User: The target is bacterial 6-carboxy-5,6,7,8-tetrahydropterin synthase: MEIYKDFSFDSAHFLPHVPEGHKCKNMHGHTYRLRVFVKGERHPHLGWIMDFKELKDIINPLIDQLDHKLINDIKGLENPTAENITVWIWDNIKPLLSNLSKIELYETPTTGVIYNGE

The starting design is an 80-residue minibinder: DERDRRRRVIRIMYDIFLRIVREGGNEEDRKLLEDMLVDEGVSPENAKELVEELLEIFRNNDYDDREGFIIFFVLFYRFR

Modelled complex:
């Protein structure tokens, strides 16, 4: 059984390695949406996999590192494609959340990355 | 609260900035924007630099209101 919680952050980025004249070379702003999935069994007495507040409290500090930021300034995200941002997010969450099963990062309402650590 | 107040001030600054972009700018609007940035915690030197960087970015890009505002407040926090 999987549970999830959604988060959002507003950030700017540009892609420094795309060809000259490509629009992604210019600065863009997005409202990103992040879905974090946790897999587990229901607690026999509490009935949940985990408290959603606990999940929120684990993830919010990472959201704060991204929100209102130029993502290119973040060490390891100098080339901040949606894929690279997604892997970076996973690598920062997984040590804090051992039962993390999947994340989804949406750069727009219609475009996103799905990642499960493989 | 303070977040809501600051967001409203940033929106006013962004609207002044858009007037500078659309109308080619004038010294009064630039000074007003720079003074407002200083009031919000940007150093006077950084306020001048921020305005110049924003003008360069917006000169060659036709952002819609939502994207333009995101870029504006991201760079405001970066220079603050």
């Amino acid at each position: 059984m999987e549970i999830y919680k959604d988060f959002s952050f507003d950030s700017a980025h540009f892609l420094p390695h795309v060809p000259e004249g490509h629009k992604c070379k210019n600065m863009h702003g997005h409202t990103y949406r992040l879905r974090v999935f946790v897999k587990g069994e229901r607690h026999p007495h509490l009935g949940w996999i985990m408290d959603f507040k606990e999940l929120k409290d684990i993830i919010n500090p990472l959201i704060d590192q991204l929100d209102h930021k130029l993502i290119n300034d973040i060490k390891g995200l100098e080339n901040p494609t949606a894929e690279n941002i997604t892997v970076w997010i996973w690598d920062n969450i997984k040590p804090l959340l051992s039962n993390l099963s999947k994340i989804e990062l949406y750069e727009t309402p219609t475009t996103g990355v799905i990642y499960n650590g493989e | 609260d303070e977040r809501d107040r600051r967001r409203r001030v940033i929106r006013i600054m962004y609207d002044i900035f858009l007037r500078i972009v659309r109308e080619g700018g004038n010294e009064e609007d630039r000074k007003l924007l720079e003074d407002m940035l200083v009031d919000e915690g940007v150093s006077p030197e950084n306020a001048k630099e921020l305005v110049e960087e924003l003008l360069e970015i917006f000169r060659n890009n036709d952002y819609d209101d939502r994207e333009g505002f995101i870029i504006f407040f991201v760079l405001f926090y970066r220079f603050r």

Where do they meet?

Advisor: The site spans target strand residues D10 to A12 and H28 to T31, loop residues N26, M27 and H68 to L70, and D73 in a helix. The binder mainly uses helix 4, from R66 to R78, helped by I57 in helix 3 and by N61 and Y63 in a loop. All structures and outcomes here are computed predictions, and none is a measurement.

User: What does R78K do in the binder's helix 4?

Advisor: Predicted binding is essentially unchanged. Arginine forms a salt bridge with target D73 and rests against target L70. Lysine keeps only the bridge, which suggests that the L70 contact adds little. The starting design remains the template, the best design so far, on which each new variant is built.

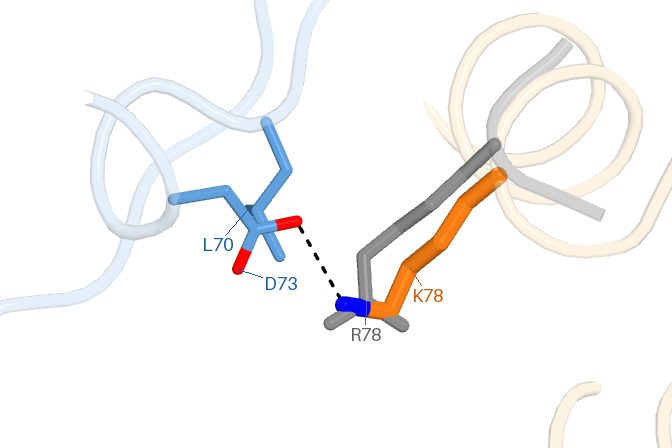
R78K is shown with the old side chain in gray, the new one in orange, and target L70 and D73 in blue. The close-ups each come from a single predicted structure, whose polar contacts are dashed; the description keeps to bonds found in a majority of the models.

User: And E67N, in the same helix?

Advisor: This variant is expected to be a weaker binder. Glutamate hydrogen-bonds to target H28 and to the backbone of target G29, and also lies against that glycine. The shorter, neutral asparagine retains only the backbone bond, probably lacking the reach or charge to engage H28. The template keeps E67.

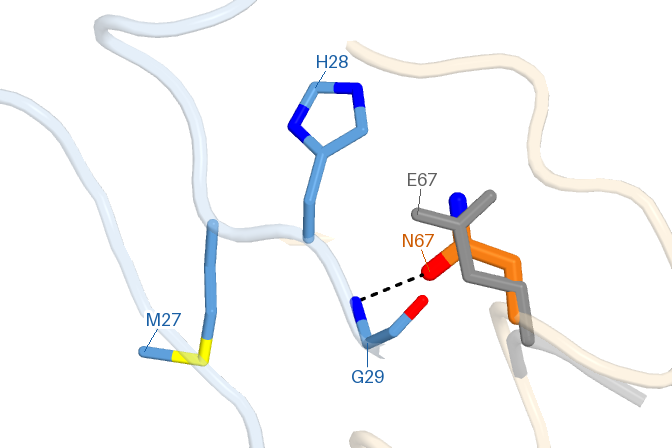
E67N is shown with target M27, H28 and G29.

User: What about F73R, further along helix 4?

Advisor: It is predicted to strengthen binding. Phenylalanine simply leans on target D10 and H68. Arginine stays against D10, forms a salt bridge with it and hydrogen-bonds to H68, so a positive hydrogen-bond donor seems to suit this polar patch better than a nonpolar ring. The F73R variant becomes the template.

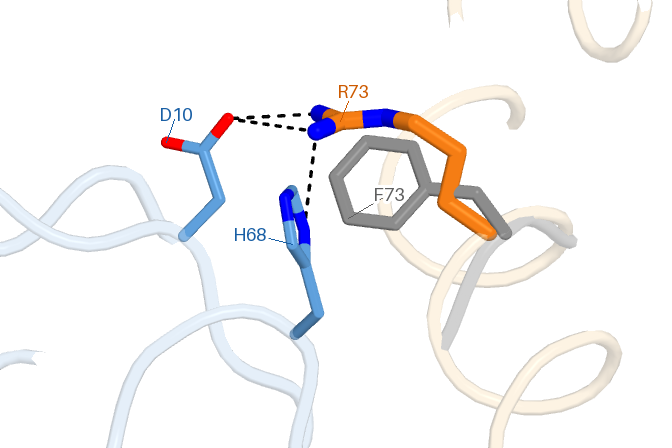
F73R is shown beside target D10 and H68.

User: How does R78K behave on this template?

Advisor: Again, the modelled interface is about as good as before. Lysine preserves the salt bridge to target D73 and gives up the contact with target L70, so either positive side chain appears adequate. The template retains R78.

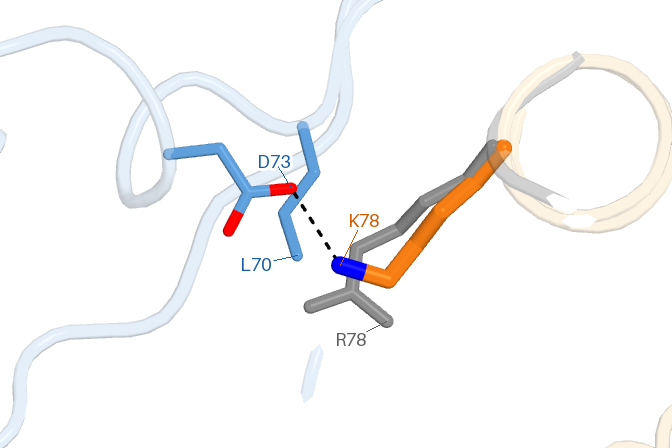
R78K is shown beside target L70 and D73.

User: What happens with R7K, in helix 1?

Advisor: It makes no appreciable difference to predicted binding. The binder's arginine only grazes target D10, and lysine has no consistent contact with the target. There is probably little to lose at this peripheral position, and R7 stays.

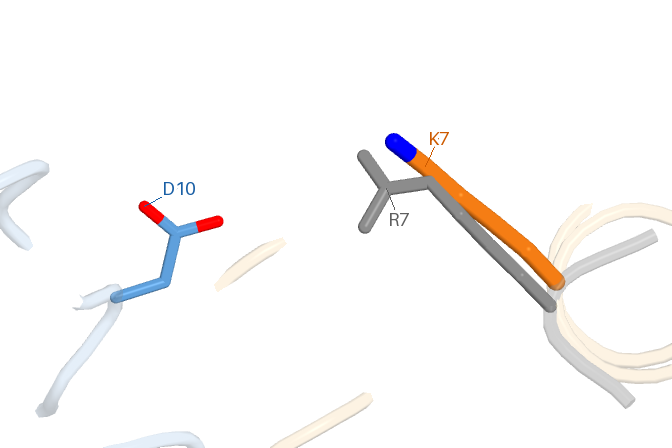
R7K is shown with target D10.

User: Back in helix 4, what does I71H do?

Advisor: It is predicted to destabilize the complex severely. Isoleucine sits against target M27 and H28. With histidine, the binder cannot be placed reliably, so there are no new contacts to interpret. A polar ring may be a poor match for a space that fits a branched hydrocarbon. The template keeps I71.

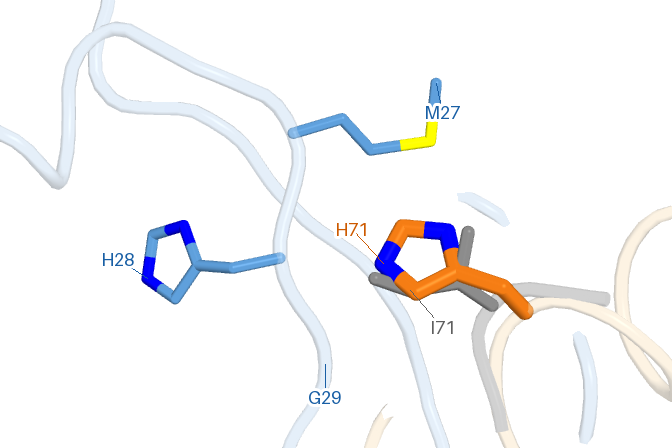
I71H is shown with target M27, H28 and G29.

User: And I71T?

Advisor: This variant is predicted to bind far worse. Threonine still touches target M27 and adds a hydrogen bond to the target's G29 backbone, but loses contact with target H28. Binder Y63 and E67 now rest against H28, while E67 loses its hydrogen bonds to H28 and G29. The smaller, polar side chain seems to disturb its neighbours more than its new bond can repay, and it is not carried forward.

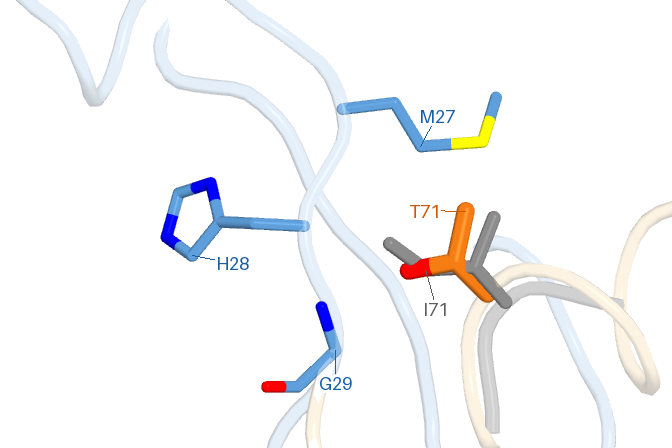
I71T is shown beside target M27, H28 and G29.

User: What about V74A, about a helical turn further on?

Advisor: The modelled interface improves. Valine touches target S11, A12, H68, K69 and L70, whereas alanine touches only K69. Elsewhere, binder Y63 gains contact with target M27 as binder L75 loses it, and binder R78 settles against target D73. The contacts alone do not explain the gain, though a smaller side chain may let the helix sit more comfortably. The template is now F73R+V74A.

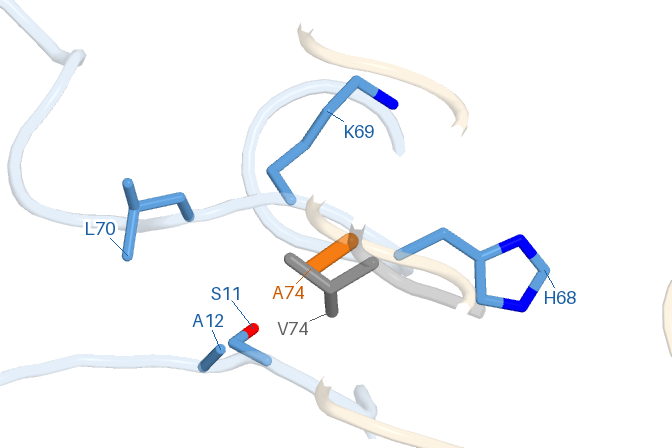
V74A is shown with target S11, A12, H68, K69 and L70.

User: How does E67R fare?

Advisor: It is predicted to weaken binding greatly. Glutamate's hydrogen bonds to target H28 and the G29 backbone disappear, and arginine merely brushes G29, although binder L75 regains target M27. Arginine is longer, positive and a hydrogen-bond donor, where the site appears to prefer a carboxylate acceptor. The binder keeps E67.

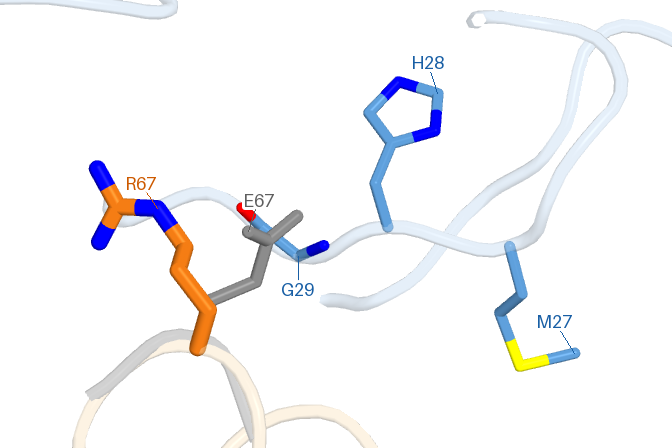
E67R is shown with target M27, H28 and G29.

User: What does R73N do?

Advisor: The variant is predicted to bind worse. Like the template's arginine, asparagine touches target H68 and hydrogen-bonds to it, but the salt bridge with target D10 is gone. This points to the charge pair as an important part of arginine's advantage, and R73 stays in the template.

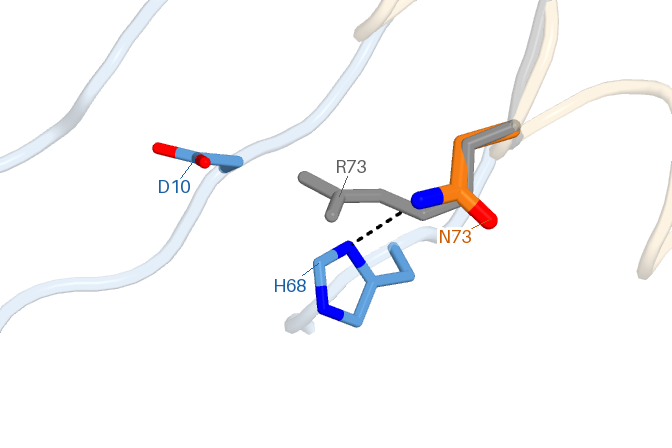
R73N is shown beside target D10 and H68.

User: And A74T?

Advisor: The modelled interface deteriorates. Threonine reaches target A12, H68 and L70 in addition to K69, which alanine already touches. Binder L75 returns to target M27, while binder Y63 and R78 lose their close fit against target M27 and D73, respectively. This reverses the shifts seen with V74A, suggesting that a valine-sized branch brings back crowding. The template keeps A74.

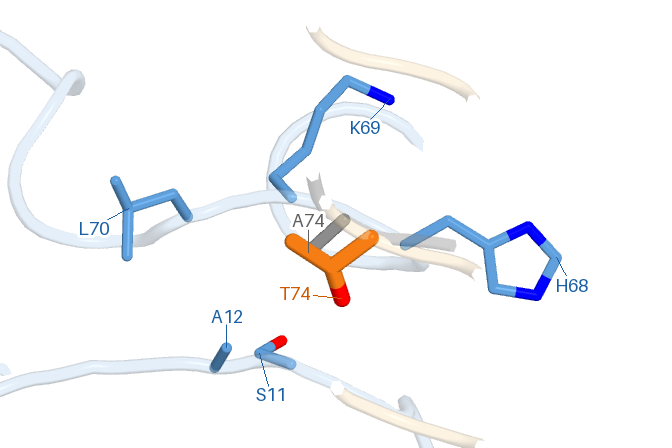
A74T is shown with target S11, A12, H68, K69 and L70.

User: What about Y63I, in the loop before helix 4?

Advisor: It is predicted to destabilize the complex. Tyrosine lies against target M27 and hydrogen-bonds to its backbone. Isoleucine, shorter and without a hydroxyl, makes no lasting target contact. Binder E67 also trades its hydrogen bond to target H28 for simple contact, and binder I70 loses target H30, while binder L75 gains target M27. The tyrosine may therefore help position the helix, and it is retained.

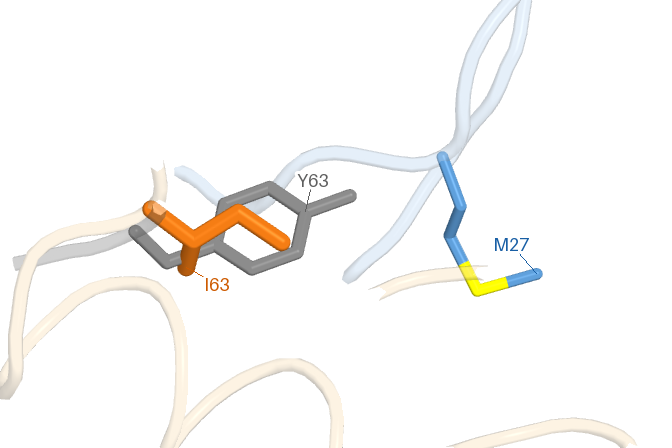
Y63I is shown beside target M27.

User: How does R73L compare with the template?

Advisor: It is expected to be a weaker binder. Leucine still touches target H68 but can form neither arginine's hydrogen bond to it nor the salt bridge with target D10. A new hydrogen bond from binder R7 to H68 and a contact between binder A74 and target L70 apparently fail to compensate. The template is unchanged.

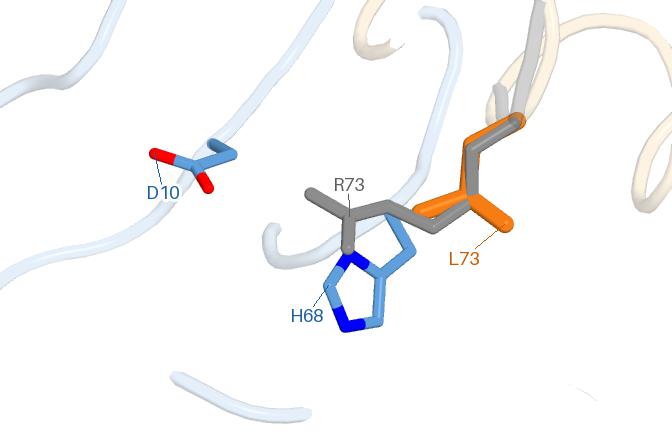
R73L is shown with target D10 and H68.

User: What happens with I70R, in helix 4?

Advisor: The modelled interface deteriorates sharply. The binder's isoleucine lies across target D10, S11, G29 and H30, in the middle of the site. With arginine, the prediction gives no dependable arrangement of the complex. A long, charged side chain probably cannot fit against these strands, even with D10 nearby. The binder keeps I70.

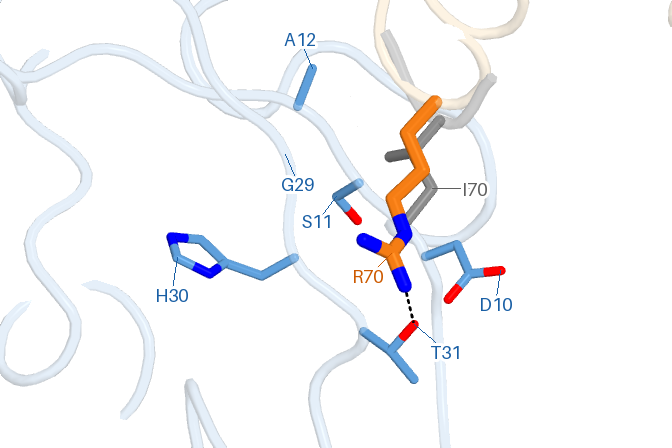
I70R is shown with target D10 to A12 and G29 to T31.

User: And I70L?

Advisor: This variant is predicted to bind much worse. Leucine keeps isoleucine's contacts with target D10, G29 and H30 and loses only target S11. That hardly accounts for so large an effect, but because the side chains are isomers, the position of the branch is likely to matter. Isoleucine stays.

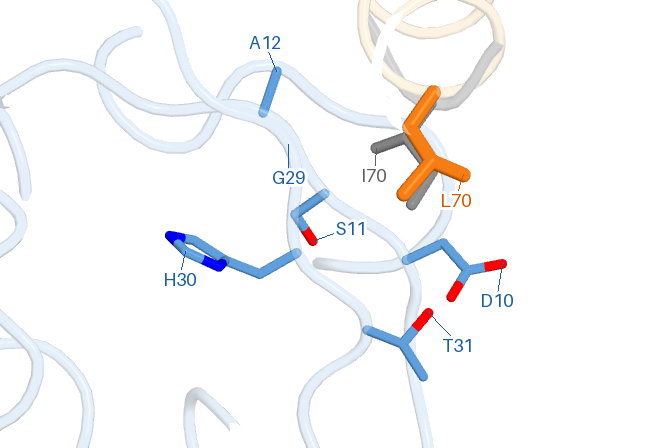
I70L is shown beside target D10 to A12 and G29 to T31.

User: What does I71F do?

Advisor: It is predicted to weaken binding drastically. Isoleucine fits against target M27 and H28, whereas phenylalanine leaves the binder's placement uncertain. Taken with histidine and threonine, this suggests that the position needs a particular size and shape as well as nonpolar character. The template keeps I71.

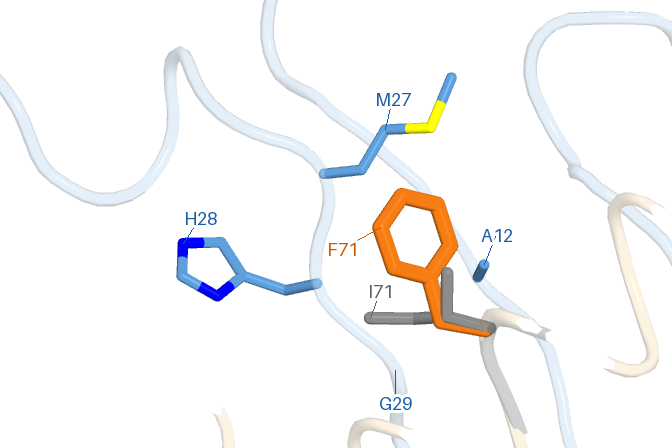
I71F is shown with target A12, M27, H28 and G29.

User: And A74L?

Advisor: This variant is expected to be a far weaker binder. Alanine sits against target K69, but leucine yields no trustworthy binding geometry. Its bulk plausibly holds the helix off the target, in line with alanine outperforming both valine and threonine. The substitution is not kept.

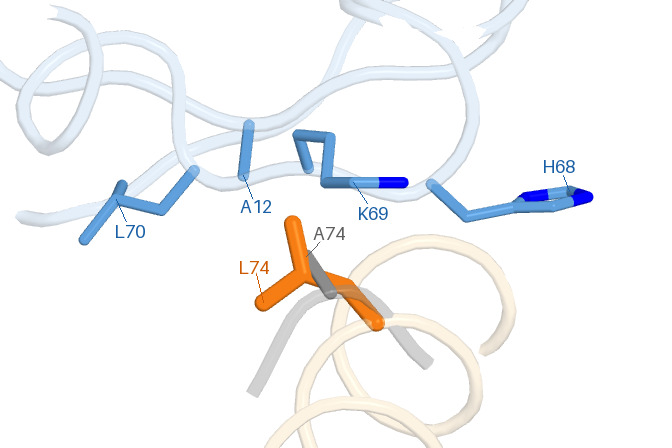
A74L is shown beside target A12, H68, K69 and L70.

User: Which design comes out best overall?

Advisor: F73R+V74A is predicted to bind far better than the starting design, and its interface is modelled with confidence. Its sequence is: DERDRRRRVIRIMYDIFLRIVREGGNEEDRKLLEDMLVDEGVSPENAKELVEELLEIFRNNDYDDREGFIIFRALFYRFR

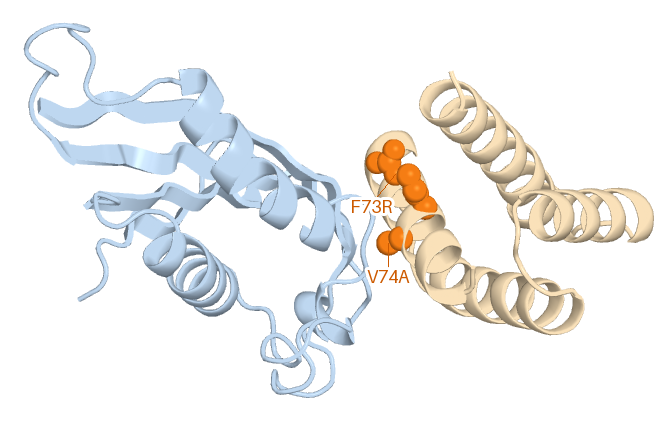
The whole final complex is shown with the target in pale blue, the binder in pale orange and the F73R+V74A side chains as orange spheres.

User: What does this target want from a binder?

Advisor: The predictions favor a closely fitting helix with isoleucines at binder positions 70 and 71, against the target's strands and M27, and a small alanine at 74, beside target K69.

Around that core, they favor matched polar groups: binder E67 bonding to target H28 and G29, binder Y63 bonding to the target's M27 backbone, and binder R73 pairing with target D10. Either arginine or lysine serves at binder position 78, opposite target D73. Binder I57, N61, R66 and Y77 also make contact, but no variant tests them.

They argue against reshaping either core isoleucine or making it polar, enlarging position 74, removing the charge at 73, neutralizing or reversing the charge at 67, and losing the tyrosine's contacts at 63.